Engineer: The target is a Wzt C-terminal domain-containing protein from unclassified Candidatus Omnitrophota: MQVNSAILADFVQENHGKLYITGGGIDTLFANAAPVRHPSLGIAFRLTLSPAELGRTHELEILLVNADGGRIATVKAKIQAERPVQSTGWPVSVPLALNFAQIEFPVFGEYQFELMVNNSSINTIPFRVVQAPTVQRPA

The starting binder is a nanobody, with both chains numbered sequentially rather than by an antibody scheme: QVQLQESGGGLVQAGGSLRLSCVASGRLLLTGRVVWFRQAPGKERKFVAAIGSGFRIWAESVKGRFTISRDNAKNTVHLQMNSLKPEDTAVYYCHSQQHPDLPDYWGKGTQVTVSS

Backbone model:
């Protein structure tokens, strides 16, 4: 199973095989102080499956990991993609959309989302949480 | 008016089965993403299962016991619940959203009660 697309965004949704991505391409979150409570962070993946993987159940895990390798959030699920009734020759893919509301980052620093399938890491999305520059200049 | 309606809930003993249905009225077609959630008393809503275009996703807590399916001819989505446990007791909701810029739709919910 391979990842063809992976992106962080403000909000993501899947419908009818499409990913709807608002404010995509995040690699840095800014906040005034830690701990940081971020109101909305979405992750989107498009997974391509081999023919042998169709009709079978796969274990999915999405980890949020800090710079020290500590897990600060985990989502576990199972997925199954149907075999097409008629083969088109085009690879079968599954679009995945997950939103985290009010996600907390204990400290500024480097983080990553890690996509695990059947206990194997198949993709990572690195990003940073940094203190916002002071916008007010001394008068 | 467009509405989603859940049915098939009820009281069942542990180890039993129920089949929930979600039917859309009006112009709403359940051909896209449809999600089942459940909410136990005093708890937040939790994801149970979703059906998309050619794929299904389950929460780990229900995999092997619950199956989501779709009947496009009847504009209906089902949740087959087998080997029911008391912790499955909740109100089960069907949810659909056609586009992020359009309203989403929720059913009123159907109560599932699993006795020991």
């Amino acid at each position: 199973m391979q990842v063809n697309s992976a992106i962080l965004a403000d909000f993501v949704q899947e419908n009818h095989g499409k990913l709807y991505i608002t404010g995509g391409g995040i690699d840095t979150l800014f906040a005034n102080a830690a701990p940081v409570r971020h109101p909305s962070l979405g992750i989107a993946f498009r997974l391509t499956l081999s023919p042998a993987e169709l009709g079978r159940t796969h274990e999915l895990e999405i980890l949020l990991v800090n710079a020290d390798g500590g897990r600060i959030a985990t989502v576990k699920a199972k997925i199954q993609a149907e075999r097409p009734v008629q083969s088109t020759g085009w690879p079968v893919s599954v679009p995945l959309a997950l939103n985290f509301a009010q996600i907390e980052f204990p400290v500024f620093g480097e983080y990553q989302f890690e996509l695990m399938v059947n206990n194997s890491s198949i993709n990572t999305i690195p990003f940073r949480v940094v203190q916002a520059p002071t916008v007010q200049r001394p008068a | 008016q467009v509405q989603l309606q859940e049915s098939g809930g009820g009281l069942v003993q542990a180890g039993g089965s129920l089949r929930l249905s979600c039917v859309a009225s009006g112009r709403l077609l359940l051909t896209g993403r449809v999600v089942w959630f459940r909410q136990a008393p005093g708890k937040e809503r939790k994801f149970v299962a979703a059906i998309g275009s050619g794929f299904r996703i389950w929460a780990e807590s229900v995999k092997g016991r619950f199956t989501i399916s779709r009947d496009n001819a009847k504009n209906t989505v089902h949740l087959q619940m087998n080997s029911l446990k008391p912790e499955d007791t909740a109100v089960y909701y069907c949810h659909s959203q056609q586009h992020p810029d359009l309203p989403d739709y929720w059913g009123k919910g159907t109560q599932v009660t699993v006795s020991s």

Where does it sit?

Analyst: Its CDR2 pairs backbone to backbone with the target's Lys78, Gln80 and Glu82, extending a strand edge beside target Val94 and Pro95. CDR1 and CDR3 meet the target's polar stretch from Gln13 to His16, plus Tyr20. Every structure and outcome here is computed, with no experiment behind it.

Engineer: Binder Trp58 pairs with target Lys78 and rests on Gln80. Tell me what W58Q does to affinity.

Analyst: It lowers predicted affinity, and no reliable pose emerges. Losing the broad ring may weaken the strand pairing in this design.

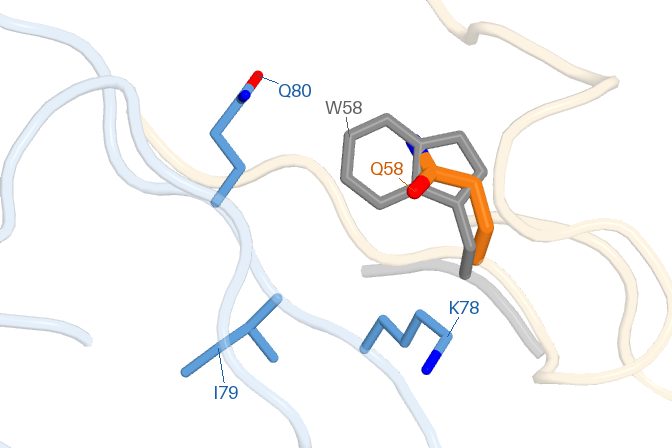
W58Q, laid onto the earlier pose near target Lys78 and Gln80, with the old side chain gray, the new one orange and target residues blue. Throughout, dashed lines are the polar contacts of just the one model drawn; the text follows the consensus of the predictions, so the two can differ.

Engineer: Binder Gly54 pairs with target Glu82, while Arg56 pairs with Gln80 and forms a salt bridge to Glu82. Does the G54E+R56H variant hold on more tightly?

Analyst: Seemingly not; its predicted grip loosens and its placement is uncertain. Adding an acid and removing a positive charge beside target Glu82 could both be unfavorable.

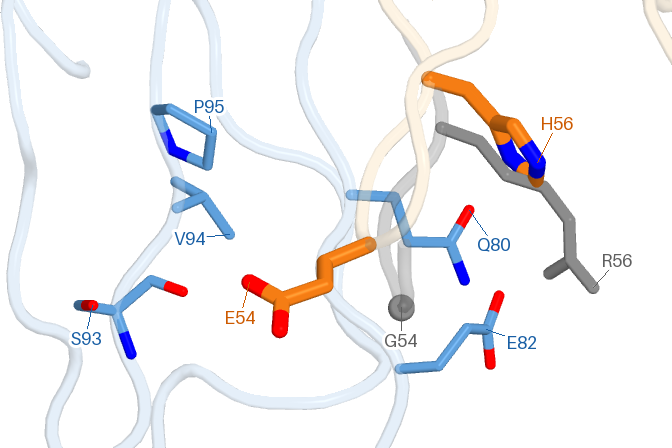
G54E+R56H near target Gln80, Glu82 and Ser93.

Engineer: Binder Gly54 offers target Glu82 only its backbone. Does G54N alone improve complementarity?

Analyst: Yes, predicted binding improves greatly, making this the best design so far. Asn54 keeps the pairing, and its amide hydrogen-bonds to the target's Ser93 backbone, probably tying the loop to a second strand. Binder Ser53 also gains hydrogen bonds, though the salt bridges from Arg33 and Arg56 drop out.

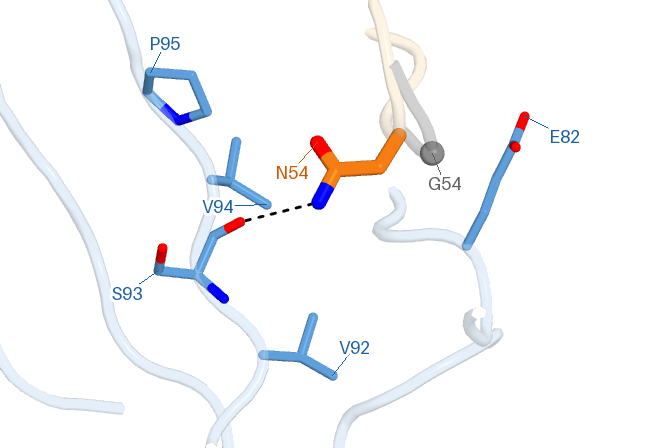
G54N near target Glu82, Ser93 and Val94.

Engineer: Binder Leu29 has no steady contact, and Phe55 lies against target Glu14, Ile79 and Val94 through Leu96. Binder Gln97 bonds to target Gln13 and Asn15, and His99 rests on Tyr20. Where does L29D+F55Y+Q97K+H99K land relative to the best design so far?

Analyst: Above it in the prediction, so all four carry forward. Tyr55 stays against target Val94 and Leu96 and adds a hydrogen bond to Glu14. Lys97 lies along target Gln13, while Asp29 and Lys99 only graze the surface. The new hydroxyl is a plausible contributor, but no change is isolated.

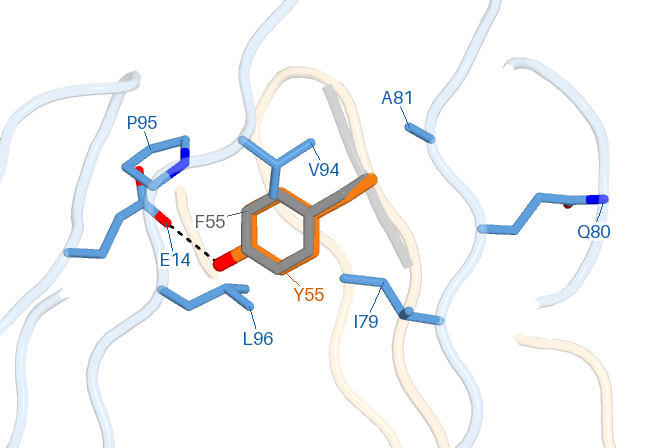
F55Y near target Glu14, Val94 and Leu96.

Engineer: Binder Arg33 bonds to target Asn15 and Ala97, Asn54 to Glu82 and Ser93, and Arg56 to Gln80 and Glu82. Binder Ile57 touches target Ala77. Suppose R33H+N54M+R56I+I57N were present. Would this be a poorer binder?

Analyst: Yes, a much poorer one by prediction, with no dependable pose. Several hydrogen-bonding side chains go at once and a hydrophobic one turns polar, so the blame cannot be divided.

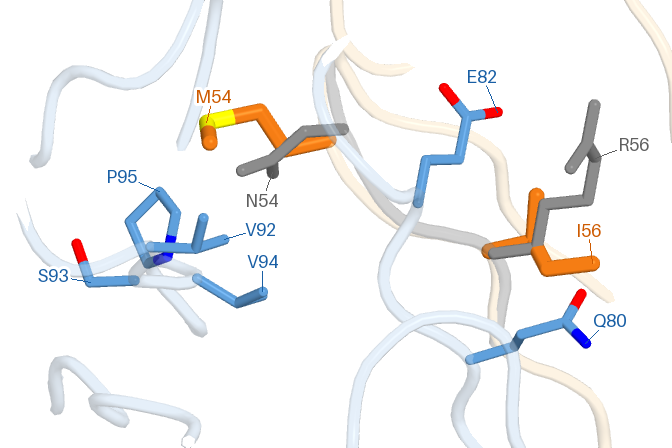
N54M+R56I, laid onto the earlier pose near target Gln80, Glu82 and Ser93.

Engineer: Binder Gly52 just brushes target Glu14, and Ile57 still touches Ala77. Explain what G52R+I57V does to binding.

Analyst: It severely impairs predicted binding, leaving the pose unresolved. Arginine might seem to suit a nearby glutamate, but there may be no room for it. The shorter valine could contribute too.

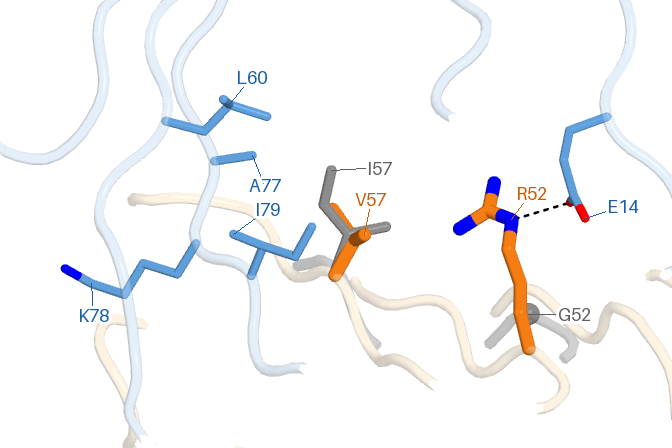
G52R+I57V near target Glu14, Ala77 and Ile79.

Engineer: Binder Thr31 makes only glancing contact with target His16. Tell me what T31S does to affinity.

Analyst: It leaves predicted affinity about unchanged, so threonine stays. Serine touches target His16 just as lightly, suggesting the methyl group adds little here.

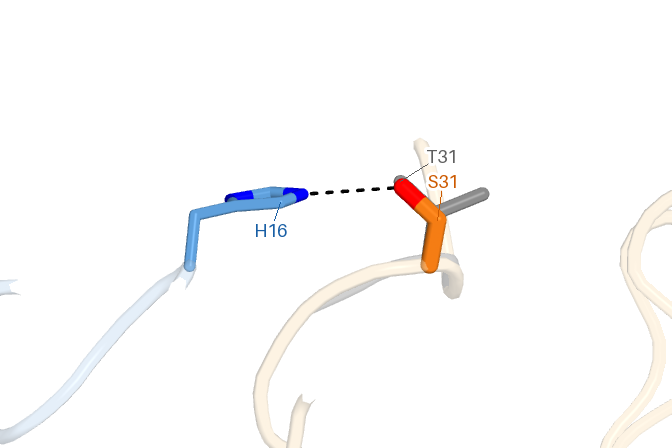
T31S near target His16.

Engineer: Binder Asn54 links the backbones of target Glu82 and Ser93. Does the N54L variant hold on more tightly?

Analyst: Seemingly not; its modelled grip loosens. Leucine is similar in size and keeps the pairing with target Glu82, but cannot hydrogen-bond to Ser93 through its side chain. That points to the amide, more than bulk, as what this spot favors.

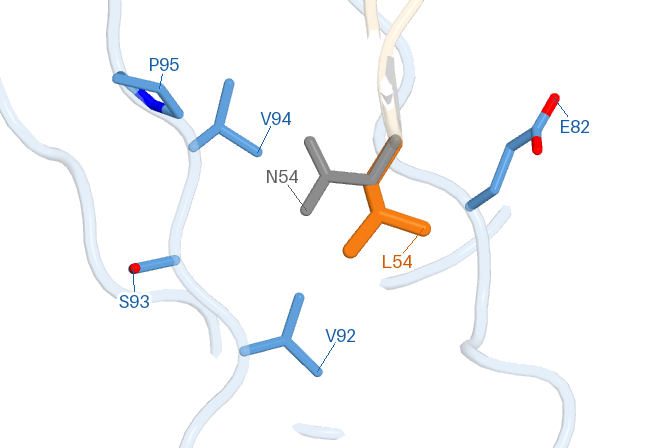
N54L near target Glu82 and Ser93.

Engineer: Binder Ile57 sits against target Ala77, and Lys97 lies along Gln13, bonding through its own backbone. Does I57L+K97D improve complementarity?

Analyst: Yes, predicted binding improves, and this becomes the best design so far. Leu57 reaches target Ile79 and Leu96, while Asp97 bonds to Asn15 and the Glu14 backbone. Binder Arg33 now pairs with that backbone too. Better hydrophobic fit, better hydrogen bonding or both could be responsible.

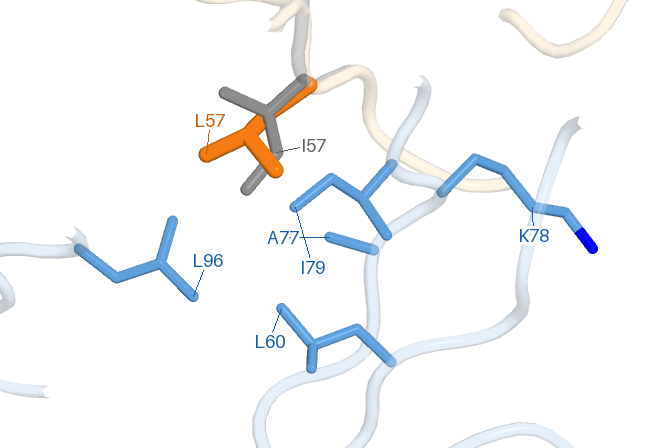
I57L near target Ala77, Ile79 and Leu96.

Engineer: Binder Asn54 holds target Glu82 and Ser93, and Tyr55 bonds to Glu14 and Pro95 while covering Val94 and Leu96. Binder Pro100 rests on target Tyr20, and Asp104 bonds to Gln13. Where does N54S+Y55M+P100S+D104T land?

Analyst: Far below the best design so far in the prediction, with no trustworthy pose. Serine may be too short to replace the amide, and methionine has neither ring nor hydroxyl, though the CDR3 changes could also matter.

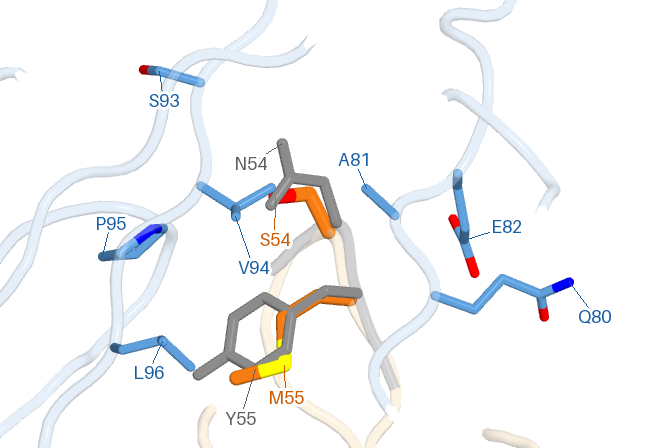
N54S+Y55M near target Glu82, Ser93 and Val94.

Engineer: Besides Asn54's link to target Ser93, binder Leu57 contacts Ile79 and Leu96, Trp58 covers target Thr57, Lys78 and Gln80, and Gln98 bonds to Gln13. Suppose N54G+L57I+W58Y+Q98E were present. Would binding be poorer?

Analyst: Yes, it is expected to be much poorer. The strand pairing survives, but Gly54 loses target Ser93, Ile57 loses Leu96, Tyr58 loses the ring packing, and Glu98 hardly reaches Asn15. Backbone pairing apparently needs side-chain support.

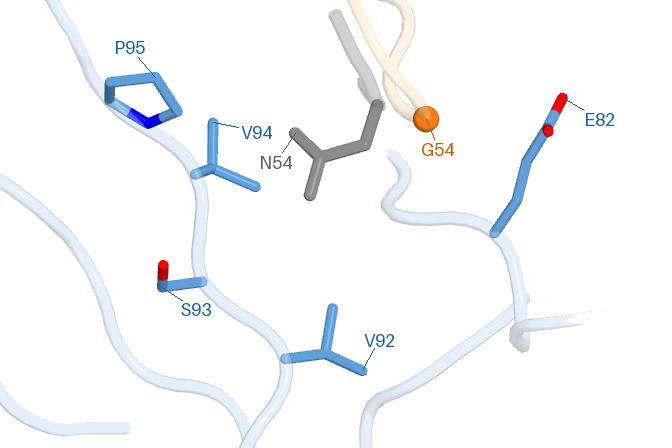
N54G near target Glu82 and Ser93.

Engineer: Binder Asp97 bonds to target Glu14 and Asn15, and Gln98's backbone to Gln13. Explain what D97K+Q98E does to binding.

Analyst: It leaves computed binding about unchanged and is not kept. Lys97 lies along target Gln13, and Glu98's backbone bonds to Gln13 and Asn15. Backbone bonds can survive side-chain swaps, which may explain the tolerance. Aspartate is evidently not essential, at least alongside Glu98.

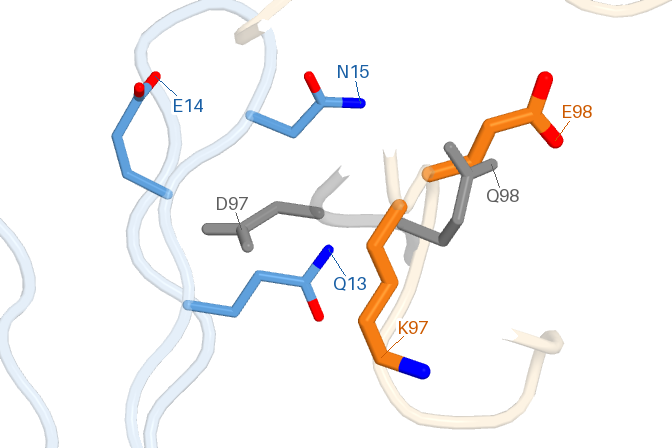
D97K+Q98E near target Gln13, Glu14 and Asn15.

Engineer: Binder Thr31 now bonds to target His16, Gly52 brushes Glu14, Tyr55 spans Glu14 and Val94 through Leu96, and Lys99 skims Gln13, Asn15 and Tyr20. Tell me what T31P+G52L+Y55N+K99D does to affinity.

Analyst: It sharply lowers predicted affinity, and no convincing pose remains. Crowding at binder position 52 and loss of the aromatic ring are both plausible causes, neither isolated.

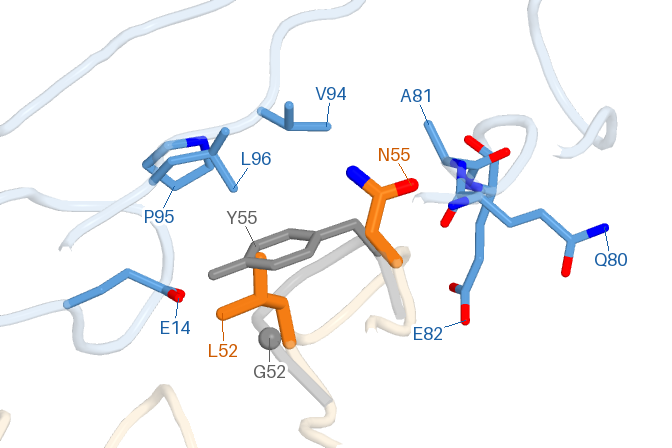
G52L+Y55N, laid onto the earlier pose near target Glu14, Val94 and Leu96.

Engineer: Binder Gly32 skims target Glu14 through His16, and Arg33 grips Glu14 and Ala97. Binder Tyr55 bonds to target Glu14, and Arg56 bridges to Glu82. Does the G32S+R33Q+Y55W+R56T variant hold on more tightly?

Analyst: Seemingly not; its predicted grip loosens greatly. Ser32 touches target Asn15 and Trp55 still covers Val94 and Leu96, but neither Trp55 nor Gln33 engages Glu14. Thr56 keeps the strand pairing without the salt bridge. These polar losses probably add up.

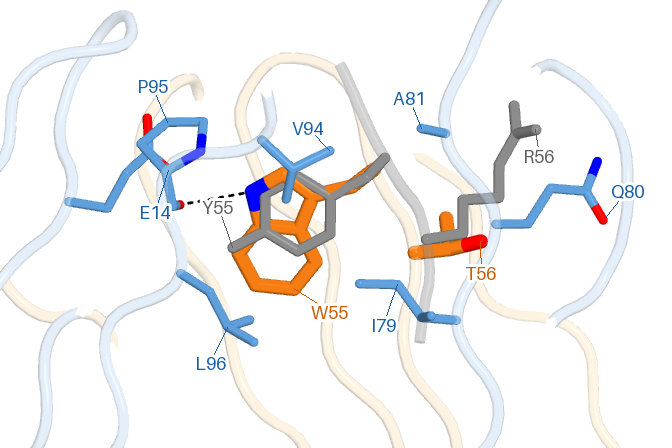
Y55W+R56T near target Glu14, Gln80 and Val94.

Engineer: Binder Trp58 covers target Thr57, Lys78 and Gln80, Asp97 and Gln98 bond along Gln13 to Asn15, and Pro100 rests on Tyr20. Does W58Y+D97R+Q98D+P100Y improve complementarity?

Analyst: No, modelled binding worsens greatly. Tyr58 keeps only its backbone pairing, Arg97 touches target Gln13 without hydrogen bonding, Asp98 bonds to Asn15, and Tyr100 finds no steady partner. Binder Arg33 also loses its bonds to target Glu14 and Ala97, so the damage seems spread out.

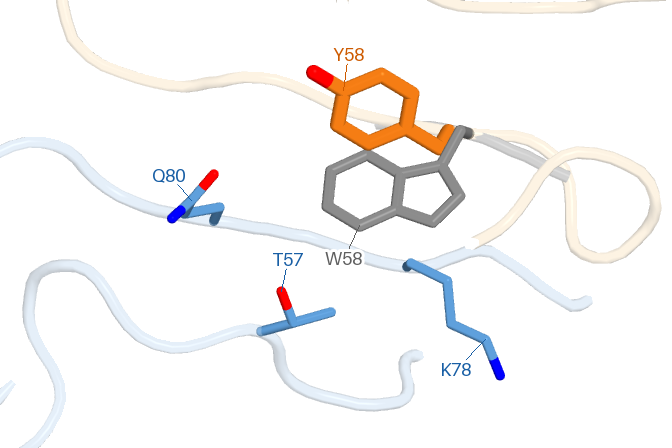
W58Y near target Thr57, Lys78 and Gln80.

Engineer: Binder Trp58 has those same contacts, plus its pairing with target Lys78. Where does W58Q land when made on the best design so far?

Analyst: On par in the prediction, so tryptophan stays. Gln58 keeps the pairing and lies against target Lys78. The same change hurt the starting design, so the contacts gained since may make the ring dispensable.

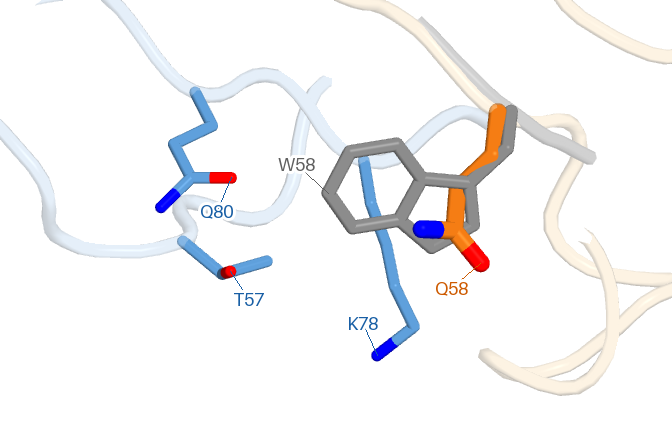
W58Q near target Thr57, Lys78 and Gln80.

Engineer: Which design is best overall?

Analyst: The one carrying L29D+G54N+F55Y+I57L+Q97D+H99K. It is predicted to bind far better than the start, with a moderately confident interface: QVQLQESGGGLVQAGGSLRLSCVASGRLDLTGRVVWFRQAPGKERKFVAAIGSNYRLWAESVKGRFTISRDNAKNTVHLQMNSLKPEDTAVYYCHSDQKPDLPDYWGKGTQVTVSS

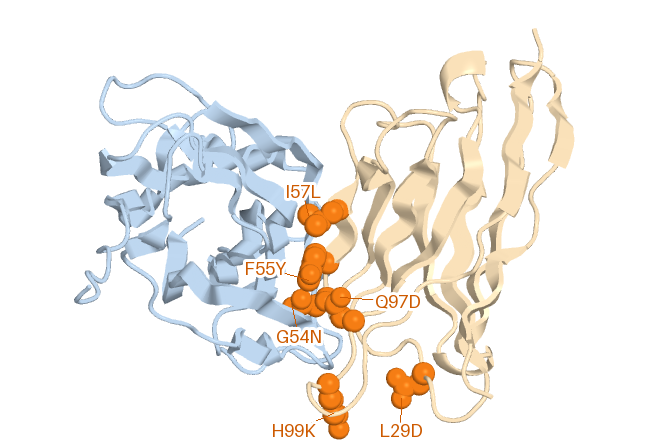
The whole final complex, with the target pale blue, the binder pale orange and side chains that differ from the start as orange spheres.

Engineer: What does this target want from a binder?

Analyst: The predictions favor a CDR2 paired along target Lys78, Gln80 and Glu82, backed by suitable side chains. The clearest preference is asparagine at binder position 54, reaching the target's Ser93 backbone. With less direct evidence, they favor tyrosine at 55 to combine hydrophobic packing with a bond to target Glu14, arginine at 56 facing Glu82, and leucine at 57 against Ile79 and Leu96. Binder Arg33 and Pro100 hold the other side, at target Glu14 and Tyr20.

Binder position 31 tolerates serine, 97 and 98 can swap charges together, and 58 accepts glutamine in the improved design. The predictions argue against glycine or leucine at 54. From combined changes only, they also caution against bulk at 52, replacing Tyr55 and removing the arginines.